# Reading a Binder Interface on Spermine/Spermidine Acetyltransferase

## The target and its site

The target is a spermine/spermidine acetyltransferase from Eubacteriales, an enzyme that transfers acetyl groups to polyamines; the sequence here may be one domain of it. The binder is a 63-residue miniprotein.

Target sequence: MKIRRAAGDELLELWGYENIHTASANAKFFCDNITRGNTEFWTLDYDGELIGELYAFYDLEDKDFADGKKTAYLCAFRVRTDFRGQGLGTKLICHVIEHIKDLGYQRISIGVDTTDMANIRLYERLGFTIKVKECTEDPCDRDENMQPRSCPCFWLLYKEV

Starting binder: MYTLEEIVEGVKEYLKNNPSSLTEEELVDLIDKVDNGKIGYSSLSDEQFDAASSFFEKFDGVY

Modelled complex:
């Protein structure tokens, strides 16, 4: 098991797309940002199987999420269901948090559905305790017109690092 | 937050499946402190980190 950065073609395979041309607008958005260096794709690599993912965005149109200098945004955090409950997700996010701190960022943001008490507590234990605002759009969830998709109300939380 | 009874039950379940140099009592104390925000993940040894992260992921039903 190792934590490493992965490429856009690995994202496409993990998300079930054969190539960039058949991928959703959202997957294209992620891949384009990885290519531009605005996004890091971090994975849990289990002998060549990618069993976890977490994405760091460094500069977004909503500067409360990521402003290119002080605040970075974490999103699309998942662990494959058969690997959950073993501390692997926590290991992945803690690794990326330390990486972003080492890059010189002062804050990390994350989104959590206002009714998802389990994830709210998980993020609180990780130090995401500052409620910045309620949101109904995630700049990292794109519709087919490449616009932020409306979503259920979520908190944008900060961790100071 | 978990009650003491919930923490004890979860620690016993963890120890069934995970060899540990930490005792049940040490793990219960650790989990309680992390759950209440008295210590953070960055202050934990590797074994403490693995136990706490596994406990909360399993018992919260997330990651």
């Amino acid at each position: 098991m190792k934590i490493r950065r992965a490429a856009g073609d690995e994202l496409l395979e993990l998300w079930g797309y054969e190539n960039i041309h058949t991928a959703s607008a959202n997957a294209k958005f992620f891949c384009d940002n990885i290519t531009r260096g605005n996004t890091e794709f971090w994975t849990l690599d289990y002998d060549g199987e990618l069993i976890g993912e977490l994405y760091a965005f460094y500069d977004l149109e909503d500067k409360d999420f990521a402003d290119g200098k002080k605040t970075a945004y974490l999103c699309a955090f998942r662990v494959r269901t058969d690997f959950r409950g073993q501390g692997l997700g926590t290991k992945l996010i803690c690794h990326v948090i330390e990486h972003i701190k080492d890059l010189g960022y002062q804050r990390i943001s994350i989104g959590v559905d206002t009714t998802d008490m389990a994830n709210i507590r998980l993020y609180e234990r990780l130090g995401f305790t500052i409620k910045v605002k309620e949101c109904t759009e995630d700049p990292c969830d794109r519709d087919e017109n490449m616009q932020p998709r409306s979503c259920p109300c979520f908190w944008l939380l900060y961790k100071e690092v | 937050m978990y009650t003491l009874e919930e923490i004890v039950e979860g620690v016993k379940e963890y120890l069934k499946n995970n060899p540990s140099s930490l005792t049940e009592e040490e793990l219960v104390d650790l989990i309680d402190k992390v759950d209440n925000g008295k210590i953070g993940y960055s202050s934990l040894s590797d074994e403490q980190f693995d136990a706490a992260s596994s406990f909360f992921e399993k018992f919260d039903g997330v990651y």

The site combines helical residues of the target (L88, G89, T90, K91, C94, A118, N119, R121, L122, R125, L126) with loop residues (F77, V79, R84, G85, Q86, G87). It therefore offers greasy patches, exposed backbone around several glycines, and positive charge from K91, R121 and R125. The binder meets it with helix 2, the loop after it, helix 3 and a short C-terminal tail.

Structures and outcomes alike are computed from modelled interfaces; no experiment has tested them.

Each step makes one or two swaps in the baseline, the best design so far. A swap that improves the prediction becomes part of the baseline; otherwise the baseline stays as it is.

## The Y41 loop and the small residues of helix 3

Q: The binder's Y41, in the loop before helix 3, lies against the target's T90, R125 and L126. How would binding to the target shift if the binder took on Y41G?

A: It would probably weaken, by a clear margin in the prediction, so the baseline stays. The model no longer settles on a trustworthy placement, and no new contacts can be read. A likely reason is that glycine has no side chain to replace the tyrosine ring.

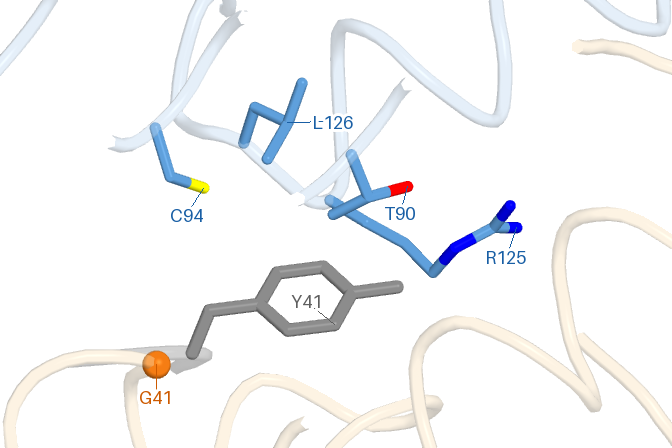
Close-up of Y41G, with the old side chain in gray, the new residue in orange and the target's T90, C94, R125 and L126 in blue. In every panel, a dashed line is a polar contact in that particular model; the text counts only contacts that most of the models share.

Q: On helix 3, the binder's S54 uses its side chain to hydrogen-bond to the backbone of the target's Q86, and also rests against that residue. Consider S54T. Does it raise, lower, or preserve binding to the target?

A: Preserves it, as far as the prediction can tell, and the baseline is unchanged. T54 keeps both contacts with Q86. Threonine probably passes here because it retains serine's hydroxyl and adds little bulk.

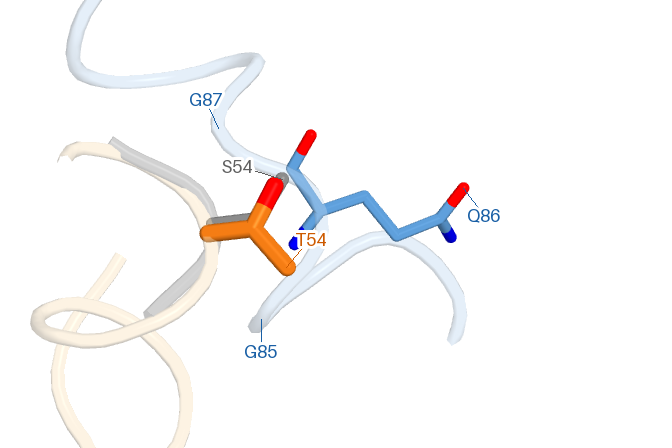
Close-up of S54T beside the target's G85, Q86 and G87.

Q: One position earlier, the binder's S53 sits against the target's T90. Before I put S53A on the order sheet, tell me: does it hurt binding to the target?

A: No, it is predicted to help, and by a large margin, so A53 joins the baseline. A53 touches the target's G87 as well as T90. Elsewhere, the binder's Y63 gains a hydrogen bond to the target's Y123 and loses one to the backbone of F77. The gain may reflect a small, nonpolar side chain suiting this close contact better than a polar one.

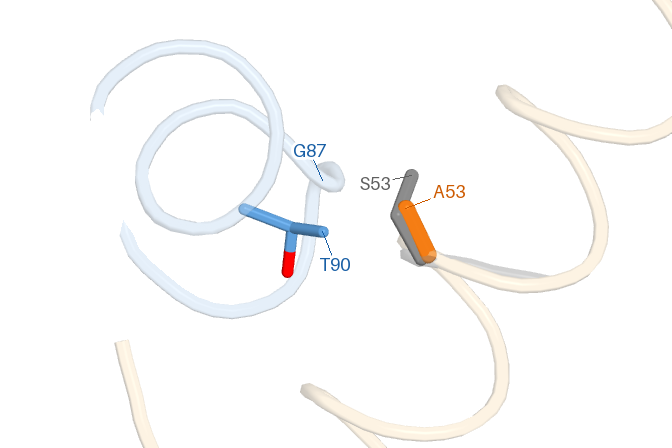
Close-up of S53A beside the target's G87 and T90.

Q: The binder's F59, near the end of helix 3, has no lasting contact with the target. For the F59M variant, indicate the direction of any change in binding to the target.

A: Upward: predicted binding clearly improves, and M59 enters the baseline. Yet M59 does not touch the target either, and the binder's V62 loses its contacts with the target's A118 and L122. The contacts do not explain this gain.

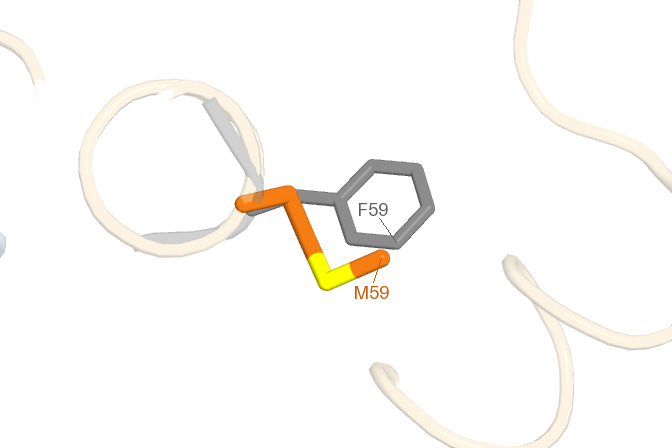
Close-up of F59M, where no target residue is close enough to be drawn.

Q: The binder's A53 now lies against the target's G87 and T90. Would you kindly tell me whether the A53V variant is a gain or a loss for binding, in your view?

A: Seemingly a loss, and a large one by prediction; A53 stays. The model finds no dependable placement, so V53 has no contacts to report. Valine's extra bulk is the likely problem where alanine sits so close to the target.

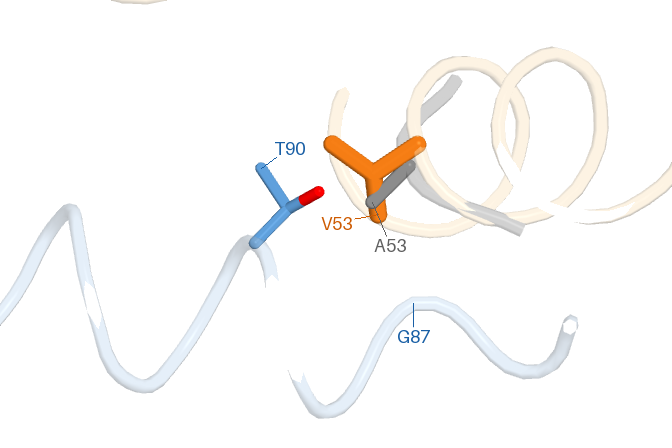
Close-up of A53V beside the target's G87 and T90.

## The tail, and the core of helix 3

Q: The binder's S42, in the loop, only grazes the target's E98. Its Y63, at the C-terminus, rests on F77, V79 and L122, hydrogen-bonds to Y123, and shares a backbone-to-backbone hydrogen bond with G85. Rank S42R plus Y63W against the baseline: which binds the target more strongly?

A: The baseline is predicted to bind far more strongly, and it stays. R42 does form a salt bridge with E98, but it also lies near the target's K101, which has the same charge. W63 keeps the G85 backbone bond and touches F77, G89, L122 and Y123, while losing V79 and the hydrogen bond to Y123. The binder's Y41 also loses C94. Repulsion from K101 may offset some of the new salt bridge, but the pair cannot be split into separate effects.

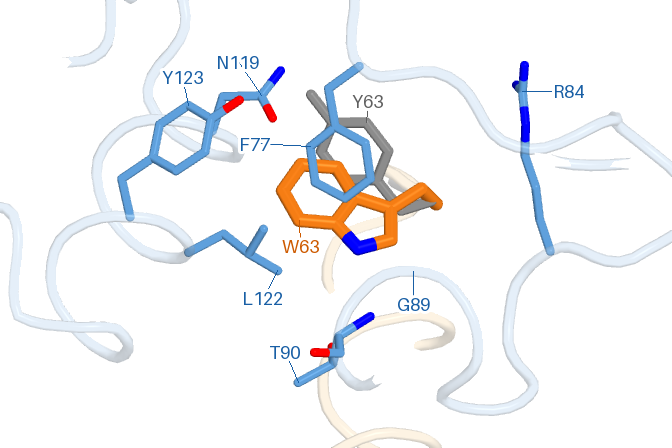
Close-up of Y63W among the target's F77, R84, G89, T90, N119, L122 and Y123.

Q: The binder's D46, early in helix 3, has no steady contact with the target, while A53 rests on G87 and T90. How would binding to the target shift if the binder took on D46A and A53E together?

A: It would probably weaken greatly, so the baseline holds. No reliable placement emerges for either new residue. Glutamate's size and charge at 53 are a plausible cause, given the poor prediction for valine there, but this step does not isolate it from D46A.

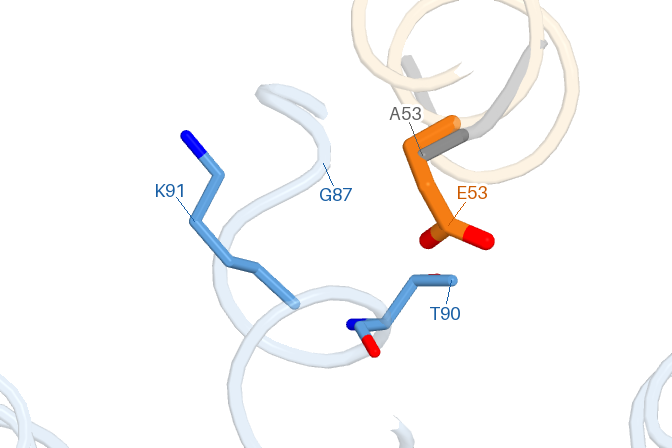
Close-up of A53E, laid onto the earlier design's pose, with the target's G87, T90 and K91.

Q: The binder's F56, on helix 3, lies against the target's R125. Consider F56W. Does it raise, lower, or preserve binding to the target?

A: Lowers it, and severely, in the prediction; F56 stays. The model cannot place the variant with confidence. Tryptophan is still aromatic, so its larger size is the likelier difficulty.

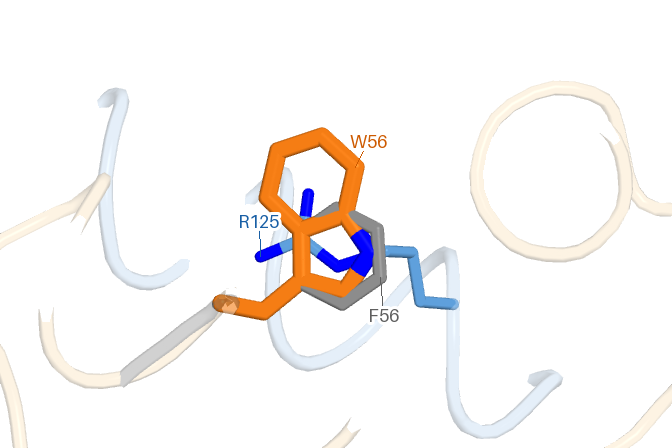
Close-up of F56W beside the target's R125.

Q: Next to F56, which rests on R125, the binder's E57 touches the target's G85 and G87. Its side chain hydrogen-bonds to the backbone of Q86, G87, G89 and T90, and to the side chain of T90. Before I put F56V with E57D on the order sheet, tell me: does the pair hurt binding to the target?

A: Yes, predicted binding suffers badly, and the baseline stays. No trustworthy placement remains to show new contacts. Both new side chains are smaller, which may leave them short of the target, but the step cannot say which swap matters more.

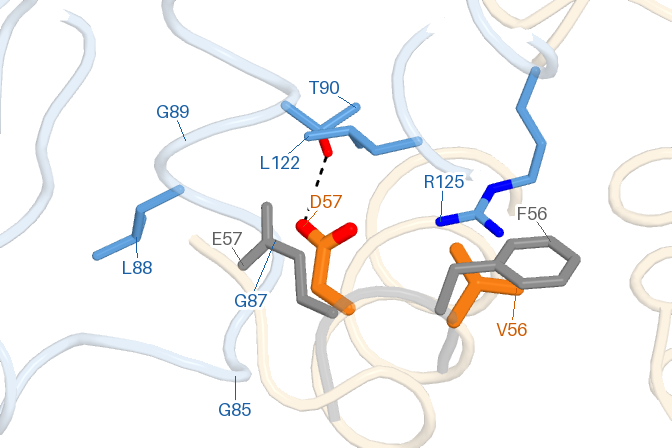
Close-up of F56V and E57D among the target's G85, G87, L88, G89, T90, L122 and R125.

Q: The binder's Y41 now rests on the target's T90, C94, R125 and L126, while V62, in the tail, makes only slight contact with A118, N119 and L122. For the variant with Y41Q and V62P, indicate the direction of any change in binding to the target.

A: Downward: binding is predicted to deteriorate sharply, and neither swap is kept. The model offers no dependable placement. Glutamine lacks tyrosine's aromatic ring, which fits the poor result for glycine at 41, though V62P may contribute too.

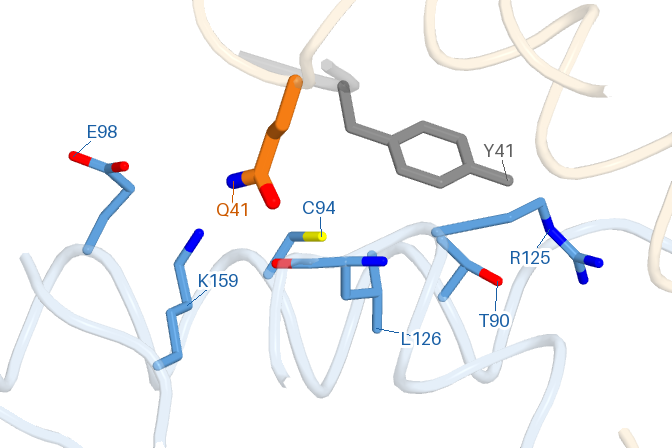
Close-up of Y41Q among the target's T90, C94, E98, R125, L126 and K159.

Q: The binder's F49, on helix 3, presses against the target's T90, K91 and C94. Would you kindly tell me whether the F49M variant is a gain or a loss for binding, in your view?

A: Seemingly a loss, predicted to be large, so F49 remains. M49 holds on to C94 alone, and the binder's E57 loses its hydrogen bond to the backbone of Q86. Methionine is also greasy, so the missing aromatic ring is the probable reason.

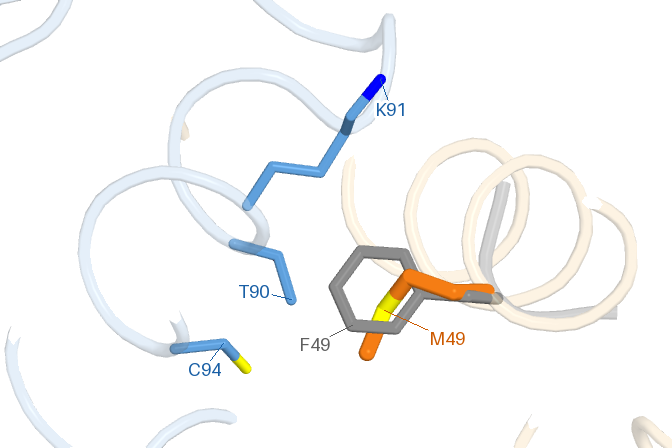
Close-up of F49M beside the target's T90, K91 and C94.

Q: The binder's A53 is still tucked against the target's G87 and T90. Rank A53L against the baseline: which binds the target more strongly?

A: The baseline, by a wide predicted margin, and it stays. L53 has no confidently modelled contacts. Leucine is nonpolar like alanine but much larger, so size again looks like the obstacle.

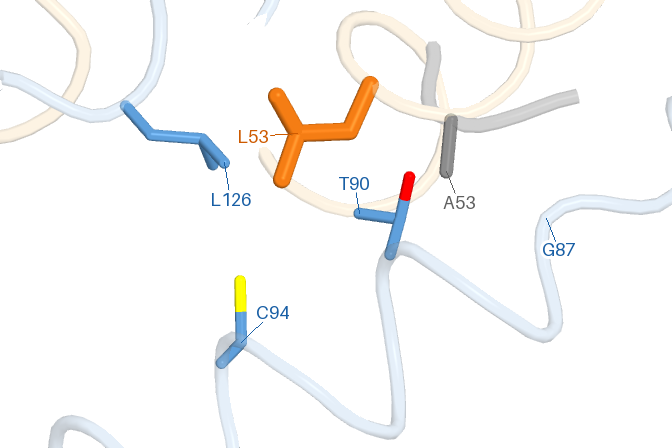
Close-up of A53L among the target's G87, T90, C94 and L126.

## Loop, tail and helix 3 together

Q: The binder's S42 only brushes the target's E98. Its S54 rests on Q86, with a side-chain hydrogen bond now going to the backbone of G85. How would binding to the target shift if the binder took on S42D and S54T?

A: It would probably strengthen, clearly though not dramatically, and both swaps enter the baseline. D42 makes no steady contact with the target. T54 still rests on Q86 and now hydrogen-bonds to that residue's backbone. S54T alone looked neutral in an earlier baseline, so S42D may matter, but the contacts do not show how.

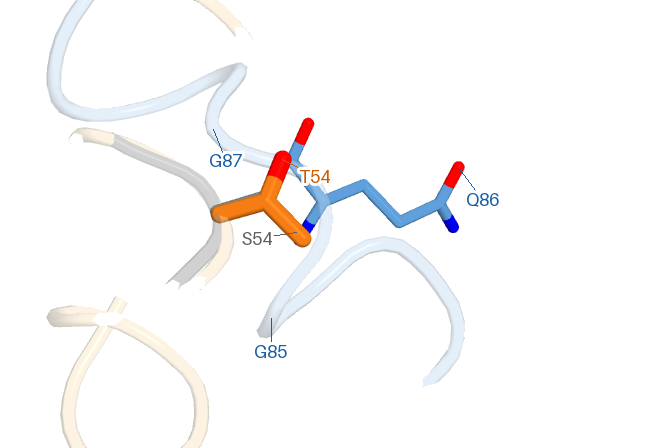
Close-up of S54T beside the target's G85, Q86 and G87.

Q: The binder's S43, in the loop, has no steady target contact. Its Y63 rests on F77 and L122, hydrogen-bonds to Y123 and keeps the backbone-to-backbone bond with G85. Consider S43K with Y63L. Does the pair raise, lower, or preserve binding to the target?

A: Raises it, by a clear predicted margin, so K43 and L63 join the baseline. K43 still touches nothing on the target. L63 rests on F77, G89 and L122 and keeps the G85 backbone bond, though the bond to Y123 is gone; the binder's V62 regains L122. Nonpolar leucine plausibly suits the greasy F77 and L122, but S43K may share the credit.

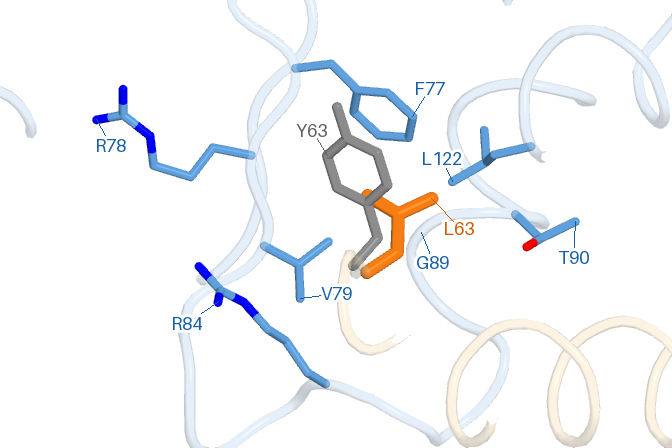
Close-up of Y63L among the target's F77, R78, V79, R84, G89, T90 and L122.

Q: On helix 2, the binder's D35 forms salt bridges with the target's R121 and R125, and its backbone hydrogen-bonds to R121. E57 keeps its contacts with G85 and G87 and its hydrogen bonds to T90 and to the backbone of Q86, G87, G89 and T90. Before I put D35E with E57S on the order sheet, tell me: does the pair hurt binding to the target?

A: Yes, predicted binding suffers heavily, and the baseline stays. E35 keeps only the R125 salt bridge. S57 touches G85 and bonds to the backbone of G85, Q86 and G87, but no longer reaches G89 or T90. The binder's V34, K58 and L63 gain contacts with R125, the G85 backbone and V79 respectively, while V62 loses L122. Serine's shorter side chain may explain the lost bonds, but the two swaps' effects remain mixed.

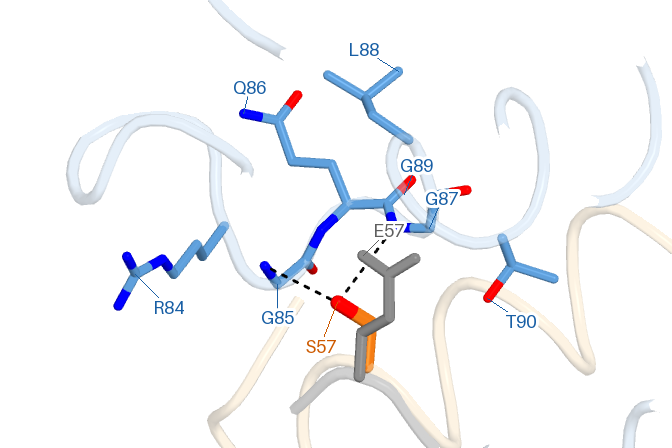
Close-up of E57S among the target's R84, G85, Q86, G87, L88, G89 and T90.

Q: The binder's E57 still holds that network of hydrogen bonds to T90 and the backbone from Q86 to T90. For the E57L variant, indicate the direction of any change in binding to the target.

A: Downward: binding is predicted to deteriorate strongly, and E57 stays. No reliable placement is found. Leucine's side chain cannot form hydrogen bonds, which probably costs the whole network, and here the swap stands alone.

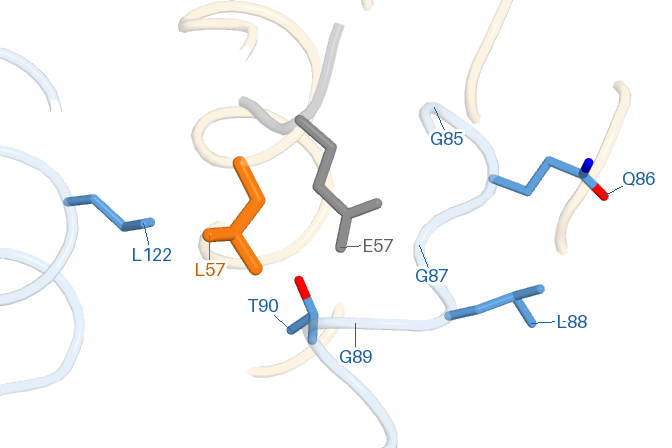
Close-up of E57L among the target's G85, Q86, G87, L88, G89, T90 and L122.

Q: E57 keeps the same network, while the binder's L63 rests on the target's F77, G89 and L122 and shares the backbone bond with G85. Would you kindly tell me whether the variant with E57T and L63Y is a gain or a loss for binding, in your view?

A: Seemingly a loss, and a large one by prediction, so both residues stay. The model gives no dependable placement. Threonine is shorter than glutamate and uncharged, a likely handicap, but the return to tyrosine at 63 cannot be judged separately.

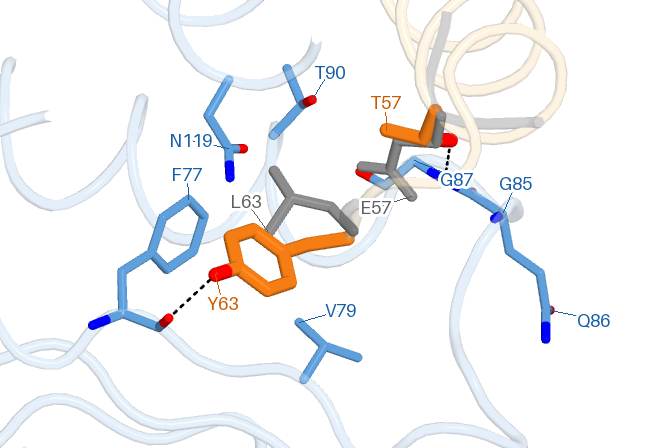
Close-up of E57T and L63Y among the target's F77, V79, G85, Q86, G87, T90 and N119.

Q: The binder's D35 pairs with the target's R121 and R125, and T54 rests on Q86. Rank D35Y with T54E against the baseline: which binds the target more strongly?

A: The baseline, by a large predicted margin, and it is kept. Y35 has no steady contact with the target, while E54 still rests on Q86. Tyrosine carries no negative charge to pair with the two arginines, a probable cause, though T54E may add to the loss.

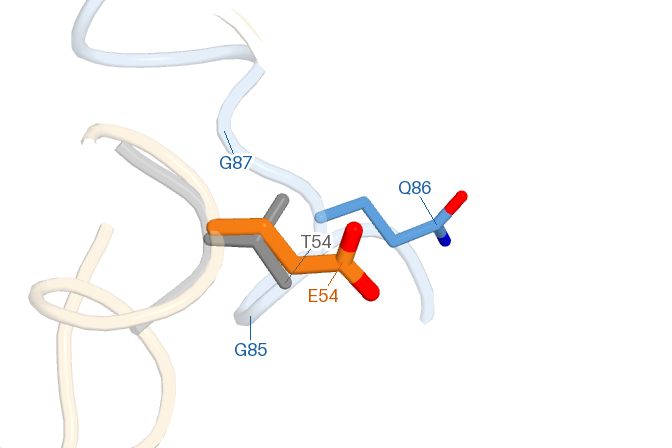
Close-up of T54E beside the target's G85, Q86 and G87.

## The finished interface

The overall best is the baseline carrying S42D, S43K, S53A, S54T, F59M and Y63L. It is predicted to bind far better than the starting design.

Final binder: MYTLEEIVEGVKEYLKNNPSSLTEEELVDLIDKVDNGKIGYDKLSDEQFDAAATFFEKMDGVL

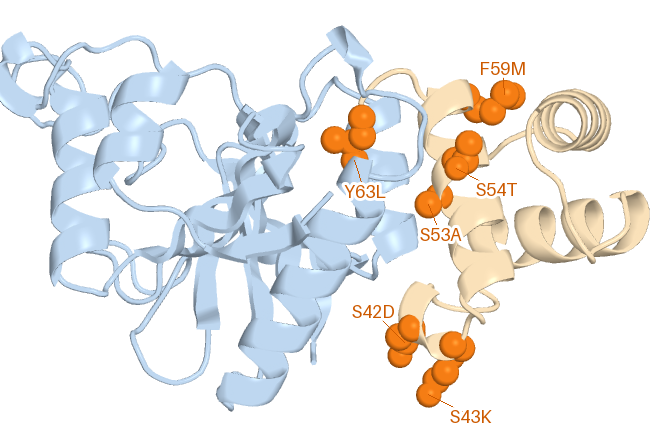
The whole final complex, with the target in pale blue, the binder in pale orange and the side chains that differ from the start as orange spheres.

## What this target wants from a binder

The predictions favor aromatic side chains at Y41, F49 and F56, facing the target's T90, K91, C94, R125 and L126. Aromaticity alone is not enough: tryptophan at 56 is predicted to fail.

They favor alanine at 53, against G87 and T90. Serine is weaker there, and valine and leucine do badly on their own; glutamate appears only in a losing pair.

They favor glutamate at 57, where it bonds to T90 and the exposed backbone around it. Leucine fails alone; aspartate, serine and threonine fail only in company, so their own costs are less certain.

Acidic residues suit the positive patch. D35 meets R121 and R125, D50 meets K91, and D60 meets R125. Replacements for D35 were tried only in pairs, and D50 and D60 were never varied.

At 54, serine and threonine both serve beside Q86. At 63, leucine looks favorable against F77 and L122, though its gain came with S43K. The gains that include F59M and S42D have no clear explanation in the contacts.

What to avoid, on these predictions, is bulk at 53, loss of the ring at 41 or 49, and any side chain at 57 that gives up glutamate's hydrogen bonds.